Residue by residue: building a minibinder against a YdhG-like domain-containing protein

The target is the YdhG-like domain-containing protein, from Bacteria, and the binder is a minibinder of 70 residues.

Target sequence: MNIINQFIKDKIKEEHQPIFLKFRSLIKAKFPTLKEEMRGGTEKYYGVPVYRHNRIIISVSPTLKGITFSFTDGKQFEDKYKLLEGVGKKSLNLRLSDPKDYKDEILEYYILQAIELDNK

Starting binder sequence: QSLAEQVEEFLWNLDKYSLSEIREALDRWLSEGSPAVRERVFAFLYFQIELGDLDDEITQIIRDALEKHQ

Backbone model:
């Protein structure tokens, strides 16, 4: 069993799983060069999926209320949707609670900027 | 709103709290929290250490909490 598939089953509430599954489908369809990895955690405490171009540019955190997508360079993004928030020095988060709010167009807009910044 | 939800909202909004408030909250939850609460807090703390994007002072609070309670 793929370690990411096990993470989905074990750590993402069933009602939130469509959010991450749609995100994974988008990555595979339009950003296939991004490397999907598990990072963080310990033998006792789980890590999270991350996505690497040159560096890790996206991390995905399950929460009680949804899925948080952390963009490593998010503070440098243009944010026309006004959906990014967060307290990191460089990162910002997109927090999605309802699968109906997931739009490929929105994620794609942020992913392209993450890749562009990571190419510099 | 459940305790777990309150903990999670605190952790994702650390900029709204003083360093002492952060330290005290982490210590309380890791000492007195249910297994589910402790798992959530530890997972977040390890994720933040891996990411390495928080201010040095907050990062040190996180390291201190992990050293004390794990």
């Amino acid at each position: 069993m793929n370690i990411i598939n096990q993470f989905i089953k074990d750590k993402i509430k069933e009602e939130h799983q469509p959010i991450f599954l749609k995100f994974r489908s988008l990555i595979k369809a339009k950003f296939p060069t991004l490397k999907e990895e598990m990072r963080g955690g310990t033998e006792k405490y789980y890590g999270v999926p991350v996505y690497r171009h040159n560096r890790i540019i996206i991390s995905v955190s399950p929460t009680l209320k949804g899925i948080t997508f952390s963009f490593t360079d998010g503070k440098q993004f243009e944010d026309k949707y006004k959906l990014l928030e967060g307290v990191g020095k460089k990162s910002l988060n997109l927090r999605l609670s309802d699968p109906k709010d997931y739009k490929d167009e929105i994620l794609e807009y942020y992913i392209l900027q993450a890749i562009e910044l990571d190419n510099k | 709103q459940s305790l777990a939800e309150q903990v999670e909202e605190f952790l994702w909004n650390l900029d709204k709290y003083s360093l002492s408030e952060i330290r005290e909250a982490l210590d309380r939850w890791l000492s007195e929290g249910s297994p589910a609460v402790r798992e959530r807090v530890f997972a977040f703390l390890y994720f933040q250490i891996e990411l390495g994007d928080l201010d040095d002072e907050i990062t040190q609070i996180i390291r201190d909490a992990l050293e004390k309670h794990q």

Every structure and every effect on binding described here was computed from models, and none has been tested at the bench.

The first candidate carried Trp12Thr/Arg40Ile. In the starting design, Trp12 on helix 1 packed against the target's Ser61, Thr68 and Asn93, while Arg40 on helix 3 lay against target Leu64. Now, when it comes to Trp12Thr/Arg40Ile, binding to the target was predicted to stay about where it was, so the starting design remained the current lead. Thr12 now touched Arg95 instead, Ile40 kept Leu64, and the salt bridge from binder Glu9 to Arg95 was lost. Perhaps the greasy Ile40 suited Leu64 well enough to offset the smaller residue at 12, but the pair was not separated.

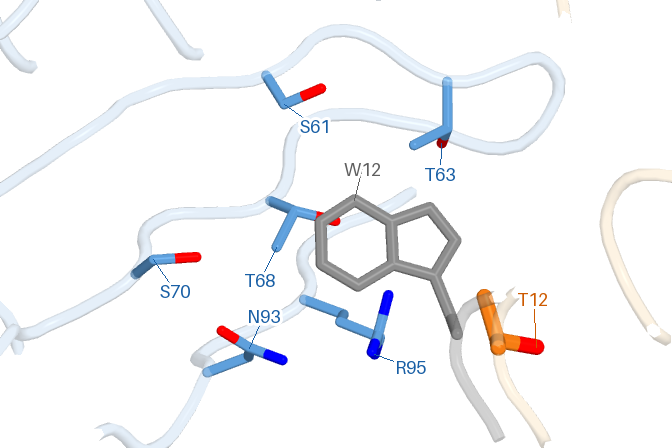
Close-up of Trp12Thr, with the old side chain in gray, the new one in orange and the target's Ser61, Thr63, Thr68, Ser70, Asn93 and Arg95 in blue. The close-ups each come from a single predicted structure, whose polar contacts are dashed; the text counts only contacts that most of the models share.

The next candidate, again built on the starting design, was Arg40Gln/Phe42Tyr/Leu54Asp. Arg40 packed on Leu64, Phe42 on target Tyr45, and Leu54, in the loop after helix 3, sat loosely near Val87, Gly88 and Lys89. The Arg40Gln/Phe42Tyr/Leu54Asp change was predicted to be roughly neutral for binding, and the lead did not move. Tyr42 held on to Tyr45, Gln40 only grazed Leu64, and Asp54 found no lasting partner. Neighboring Asp55 did form a salt bridge with Lys89, a pairing of opposite charges that may have balanced the contacts lost.

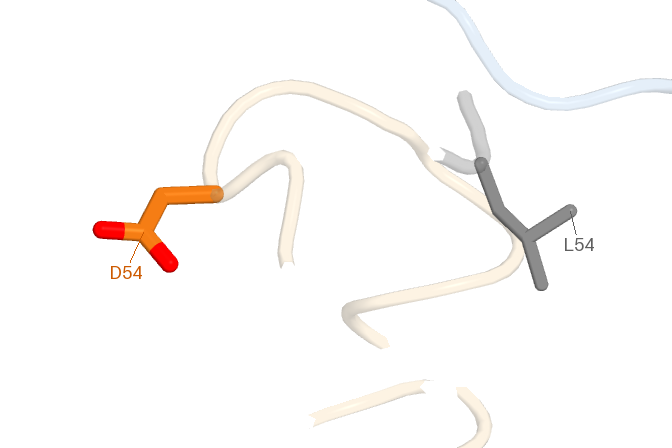
Close-up of Leu54Asp, with the old binder laid onto the new pose and no target residue close enough to be drawn.

The third candidate was Ala4Leu/Leu51Met/Leu54Phe. Ala4, near the start of helix 1, came only marginally close to Leu64; Leu51, at the end of helix 3, had no steady contact; Leu54 was still the loose neighbor of Val87, Gly88 and Lys89. In terms of binding, Ala4Leu/Leu51Met/Leu54Phe was a predicted improvement over the running best, and all three mutations were carried forward. Leu4 now packed on Leu64, Phe54 packed on Val87 and Gly88, and Met51 just reached Ile56. A likely reason is that larger nonpolar side chains covered more of the target's nonpolar surface, though the three shares cannot be told apart.

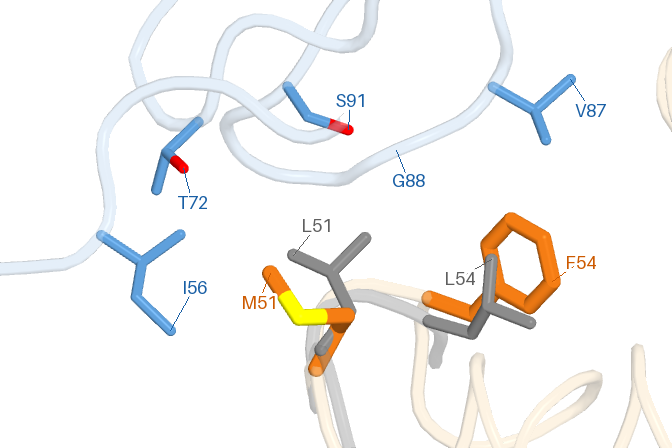
Close-up of Leu54Phe and Leu51Met, with the target's Ile56, Thr72, Val87, Gly88 and Ser91.

On that lead came Ala43Ser/Gly52Asp. Ala43, on helix 3, packed on target Tyr45, and Gly52, in the loop, touched nothing on the target. The complex between the target and the Ala43Ser/Gly52Asp variant was predicted to bind more tightly than the running best, so it became the current lead. The side chain of Ser43 made a hydrogen bond to the backbone of Tyr46 and packed on that residue, while Asp52 came near Lys89 and Lys90. The inference is that a small hydroxyl gave helix 3 a polar contact alanine could not offer, with the new negative charge beside two lysines possibly helping too.

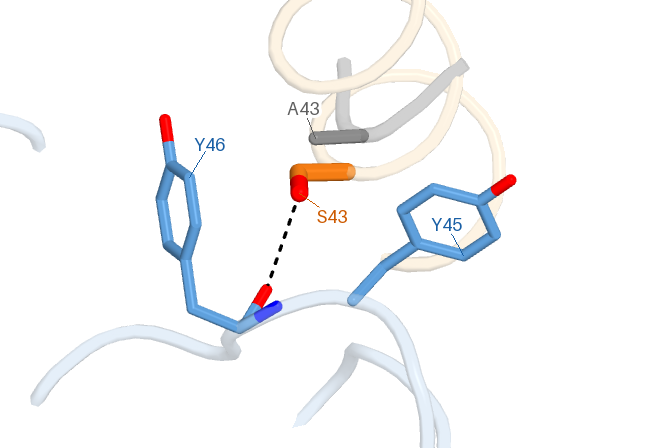
Close-up of Ala43Ser, with the target's Tyr45 and Tyr46.

The next candidate was Glu5Asn/Arg38Lys/Phe47Pro. Glu5 packed on Leu64, Arg38 was only marginally near Tyr45, and Phe47, in the middle of the helix 3 contact surface, packed on Val48 and Ser59. The binding call for Glu5Asn/Arg38Lys/Phe47Pro against the target was a large predicted loss, and the lead stood. Pro47 touched Val50 instead, Lys38 gained Tyr45, and Leu4 and Glu8 both lost Leu64. Proline fits poorly inside a helix and is smaller than phenylalanine, so Phe47Pro is the likeliest culprit, though it was not tested alone.

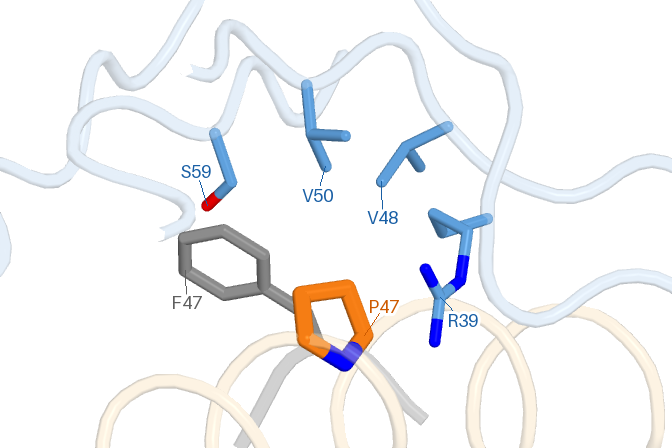
Close-up of Phe47Pro, with the old binder laid onto the new pose and the target's Arg39, Val48, Val50 and Ser59.

Then came Gln1Met/Leu3Glu/Ile62Val. Gln1 was at the edge of reach of target Lys65, and neither Leu3 nor Ile62, on helix 4, touched the target. Now, when it comes to Gln1Met/Leu3Glu/Ile62Val, binding was predicted to stay about where it was, and the lead was kept. Met1 remained at the fringe of Lys65, and the other two still made no contact. Some neighbors shifted, with Glu9 regaining its salt bridge to Arg95 while Phe54 lost Gly88. Mutations this far from the target would be expected to matter little.

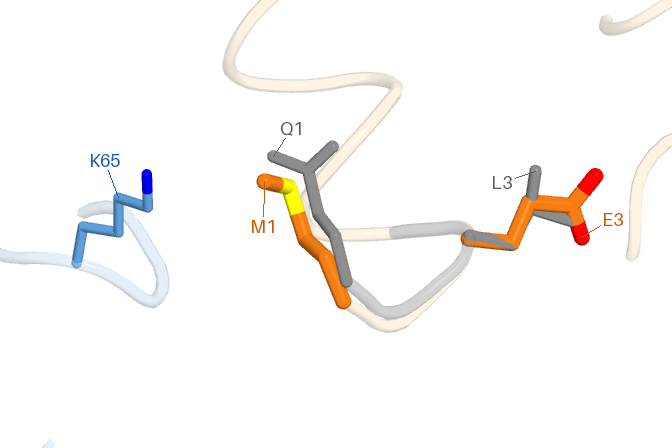
Close-up of Gln1Met and Leu3Glu, with the target's Lys65.

The following candidate was Glu8Tyr/Leu14Lys, both on helix 1. Glu8 packed on Thr63 and Leu64, and its side chain made a hydrogen bond to the backbone of Leu64; Leu14 was barely within reach of Val87. The Glu8Tyr/Leu14Lys change was predicted to hurt binding badly, so it was dropped. The whole pose shifted, neither new residue kept a target contact, and Leu4 and Glu5 lost Leu64. Tyr8 is bulkier and lacks the carboxylate, which may be why the Leu64 anchor failed, but Leu14Lys could share the blame.

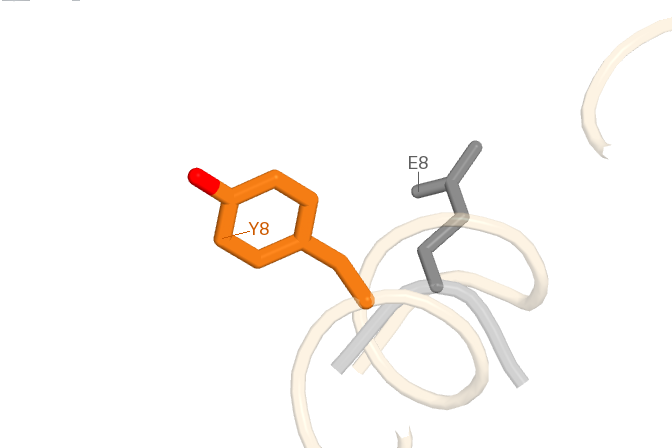
Close-up of Glu8Tyr, with the old binder laid onto the new pose and no target residue close enough to be drawn.

Next was Arg40Tyr/Phe54Gln. In the lead, Arg40 made a hydrogen bond to target Tyr46, and Phe54 packed on Val87 and Gly88. In terms of binding, Arg40Tyr/Phe54Gln was a predicted step backward from the running best. Tyr40 touched nothing on the target, and Gln54 kept only a hydrogen bond from its backbone to Lys89. Swapping an aromatic side chain for a polar one probably gave up the nonpolar packing on Val87, while the loss of Arg40 may have added to the cost.

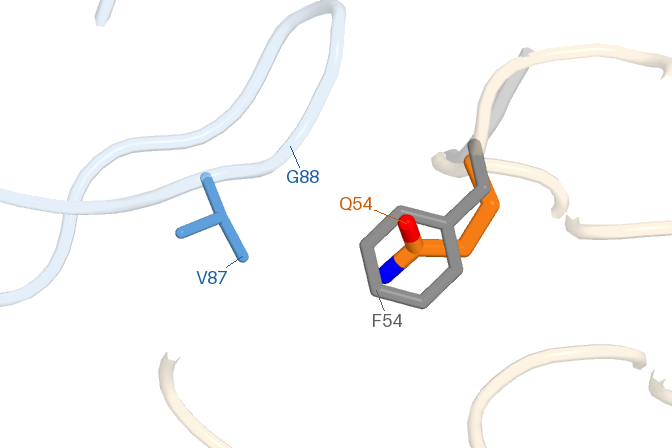
Close-up of Phe54Gln, with the target's Val87 and Gly88.

The next candidate was Asn13Asp/Phe42Trp. Asn13 sat at the margin of Val87, and Phe42 packed on Tyr45. The complex between the target and the Asn13Asp/Phe42Trp variant was predicted to bind less tightly than the running best, and the lead was unchanged. Trp42 still packed on Tyr45 and Asp13 stayed at the margin, but Glu39 and Ser43 no longer packed on Tyr46. The larger ring may have crowded those neighbors, although Asn13Asp cannot be excluded.

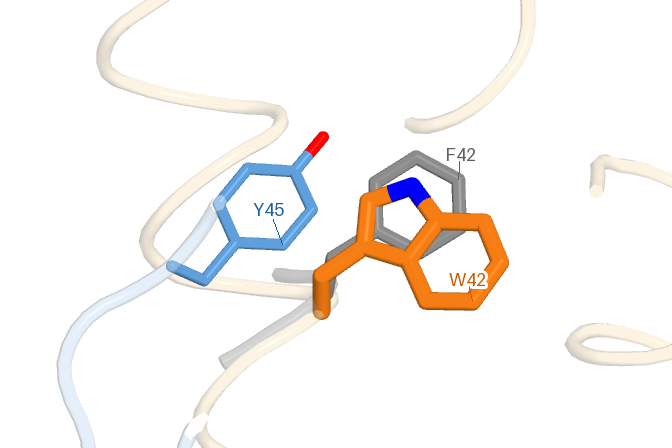
Close-up of Phe42Trp, with the target's Tyr45.

Trp12Thr then returned in new company, as Trp12Thr/Phe54Asp. Trp12 packed on Ser61, Thr68 and Asn93, and Phe54 on Val87 and Gly88. The binding call for Trp12Thr/Phe54Asp against the target was a large predicted loss. The model could no longer place the binder with confidence, so there are no new contacts to read. Threonine at 12 and aspartate at 54 had each been tolerated in the starting design alongside other mutations; here two aromatic packing residues vanished together, which may be more than the interface could spare.

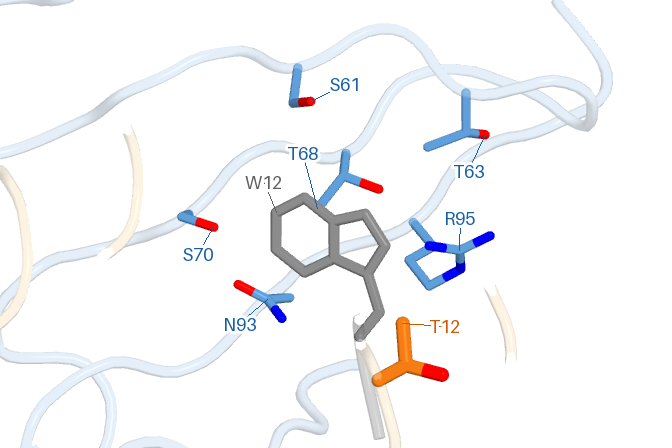
Close-up of Trp12Thr, with the target's Ser61, Thr63, Thr68, Ser70, Asn93 and Arg95.

The next candidate was Asp15Gly/Arg38Gln/Phe42Arg. Asp15, on helix 1, packed on Val87; Arg38 only skirted Tyr45; Phe42 packed on Tyr45. Now, when it comes to Asp15Gly/Arg38Gln/Phe42Arg, binding to the target was predicted to get better, and all three mutations entered the lead. Arg42 kept Tyr45, joined there by Ser43, while Lys16 took up packing on Val87 and Glu9 regained its salt bridge with Arg95. A positively charged arginine can pack well against an aromatic ring, which may explain part of the gain, but the three were never separated.

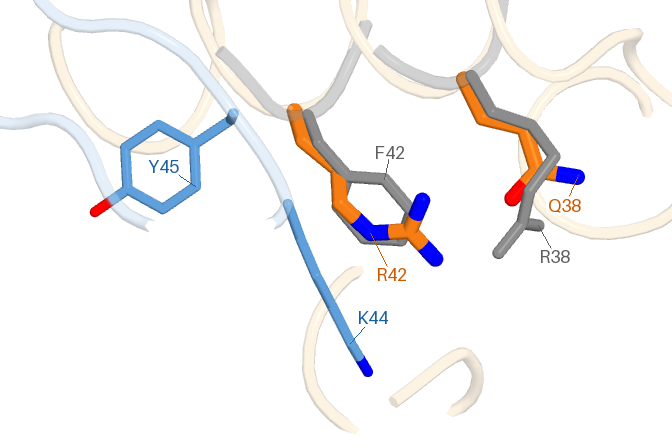
Close-up of Phe42Arg and Arg38Gln, with the target's Lys44 and Tyr45.

On this lead came Val37Thr/Asp55Tyr. Val37, on helix 3, made no target contact, and Asp55, in the loop, was only loosely near Lys89. The Val37Thr/Asp55Tyr change was predicted to hurt binding badly. Tyr55 did pack on Lys89, yet Glu39 lost Tyr46, Ser43 lost its hydrogen bond to the Tyr46 backbone, and Phe47 lost Arg39. All three losses were on helix 3, so the more polar Thr37 may have disturbed that helix.

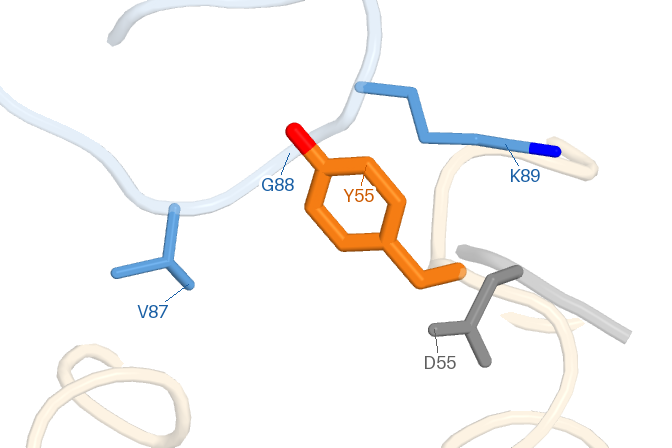
Close-up of Asp55Tyr, with the target's Val87, Gly88 and Lys89.

Asp55Tyr was then tried within Val7Ala/Ala25Arg/Asp55Tyr. Val7, on helix 1, and Ala25, on helix 2, had no target contacts, and Asp55 was as before. In terms of binding, Val7Ala/Ala25Arg/Asp55Tyr was a large predicted step backward from the running best. Tyr55 again packed on Lys89, while Glu9 lost its salt bridge with Arg95 and the backbone of Gln70 lost its hydrogen bond to Lys44. These contacts do not settle the cause; lost bulk at 7 or added charge at 25 may have unsettled the binder itself.

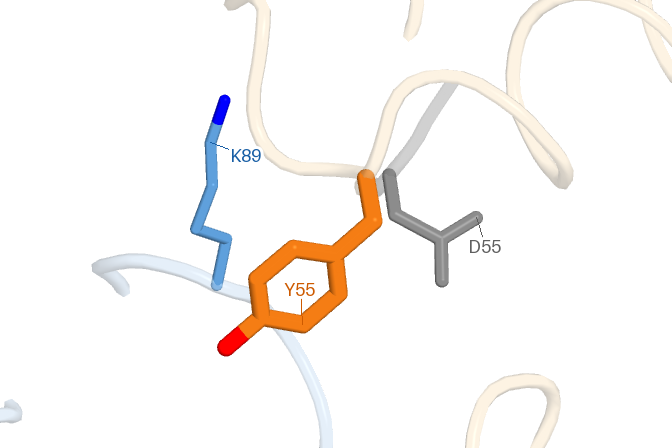
Close-up of Asp55Tyr, with the target's Lys89.

The next candidate, Gln6Glu/Ile49Leu, altered two residues, on helices 1 and 3, that did not touch the target. The complex between the target and the Gln6Glu/Ile49Leu variant was predicted to bind about as tightly as the running best, and the lead was retained. Neither new residue reached the target, which fits the flat result.

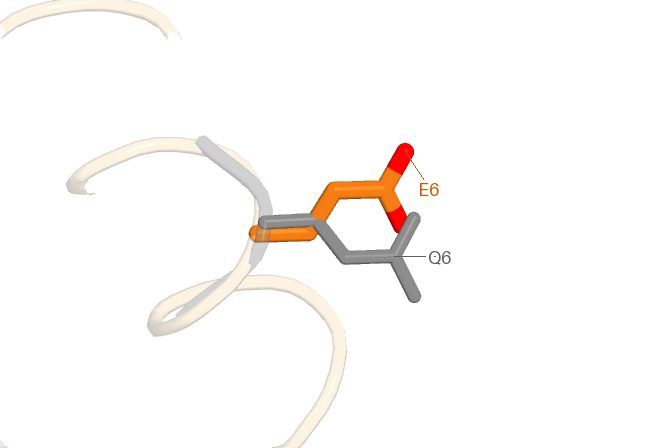
Close-up of Gln6Glu, with no target residue close enough to be drawn.

Asp55Tyr was paired next with Ile61Val. Asp55 was still loosely near Lys89, and Ile61, on helix 4, was away from the target. The binding call for Asp55Tyr/Ile61Val against the target was a large predicted loss. Tyr55 packed on Lys89 once more, and the only listed loss was the Gln70 backbone hydrogen bond to Lys44. That seems too little to explain so large a drop.

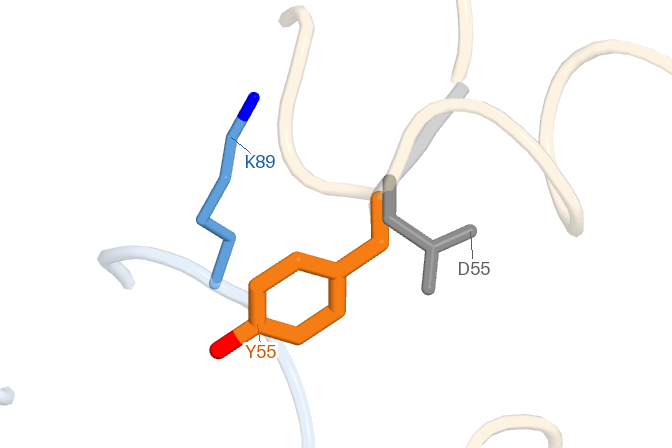
Close-up of Asp55Tyr, with the target's Lys89.

Asp55Tyr was also combined with Ile62Val. Asp55 was unchanged in its surroundings, and Ile62 had no target contact. Now, when it comes to Asp55Tyr/Ile62Val, binding to the target was predicted to get better, and both mutations were carried into the lead. Tyr55 packed on Gly88 as well as Lys89, and Glu5 and Glu9 packed on Lys65, at the price of the Phe54 backbone hydrogen bond to Lys89. The broader aromatic contact may have helped, but why this pairing gained where the other combinations lost is not clear from the contacts.

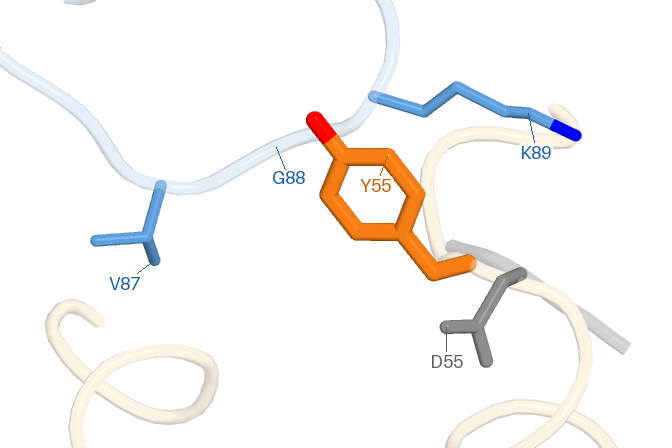
Close-up of Asp55Tyr, with the target's Val87, Gly88 and Lys89.

That last candidate was the overall best, predicted to bind far better than the starting design. It carried Ala4Leu, Asp15Gly, Arg38Gln, Phe42Arg, Ala43Ser, Leu51Met, Gly52Asp, Leu54Phe, Asp55Tyr and Ile62Val.

Final binder sequence: QSLLEQVEEFLWNLGKYSLSEIREALDRWLSEGSPAVQERVRSFLYFQIEMDDFYDEITQIVRDALEKHQ

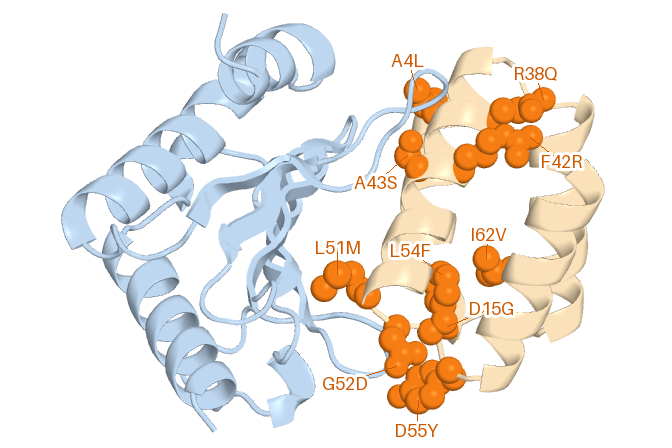
The whole final complex, with the target in pale blue, the binder in pale orange and the side chains that differ from the start as orange spheres.

What does this target want from a binder? On helix 1, the predictions favor a nonpolar residue at 4 for target Leu64, and glutamate at 8 and 9 for the Leu64 backbone and for Lys65 and Arg95. Trp12 is best kept, since its loss was tolerated once but coincided with collapse when Phe54 went too. On helix 3, they favor phenylalanine at 47 over Val48, Val50 and Ser59, with proline avoided; serine at 43 for Tyr46; and arginine at 42 for Tyr45, where tyrosine looked neutral and tryptophan worse, always in mixed company. Arg40 is worth keeping in the final setting, though isoleucine and glutamine passed in the starting one.

In the loop, acidic residues at 52 and 53 suit Lys89 and its neighbors; Asp53, never changed, held several hydrogen bonds there. Position 54 favors a large nonpolar side chain against Val87 and Gly88, with polar replacements risky once the rest of the interface relies on it. Tyrosine at 55 is a conditional choice: it fared well only alongside Ile62Val. Finally, residues that never touch the target still deserve caution, because candidates with changes at 7, 25, 37 or 61 fell sharply, although each also carried Asp55Tyr.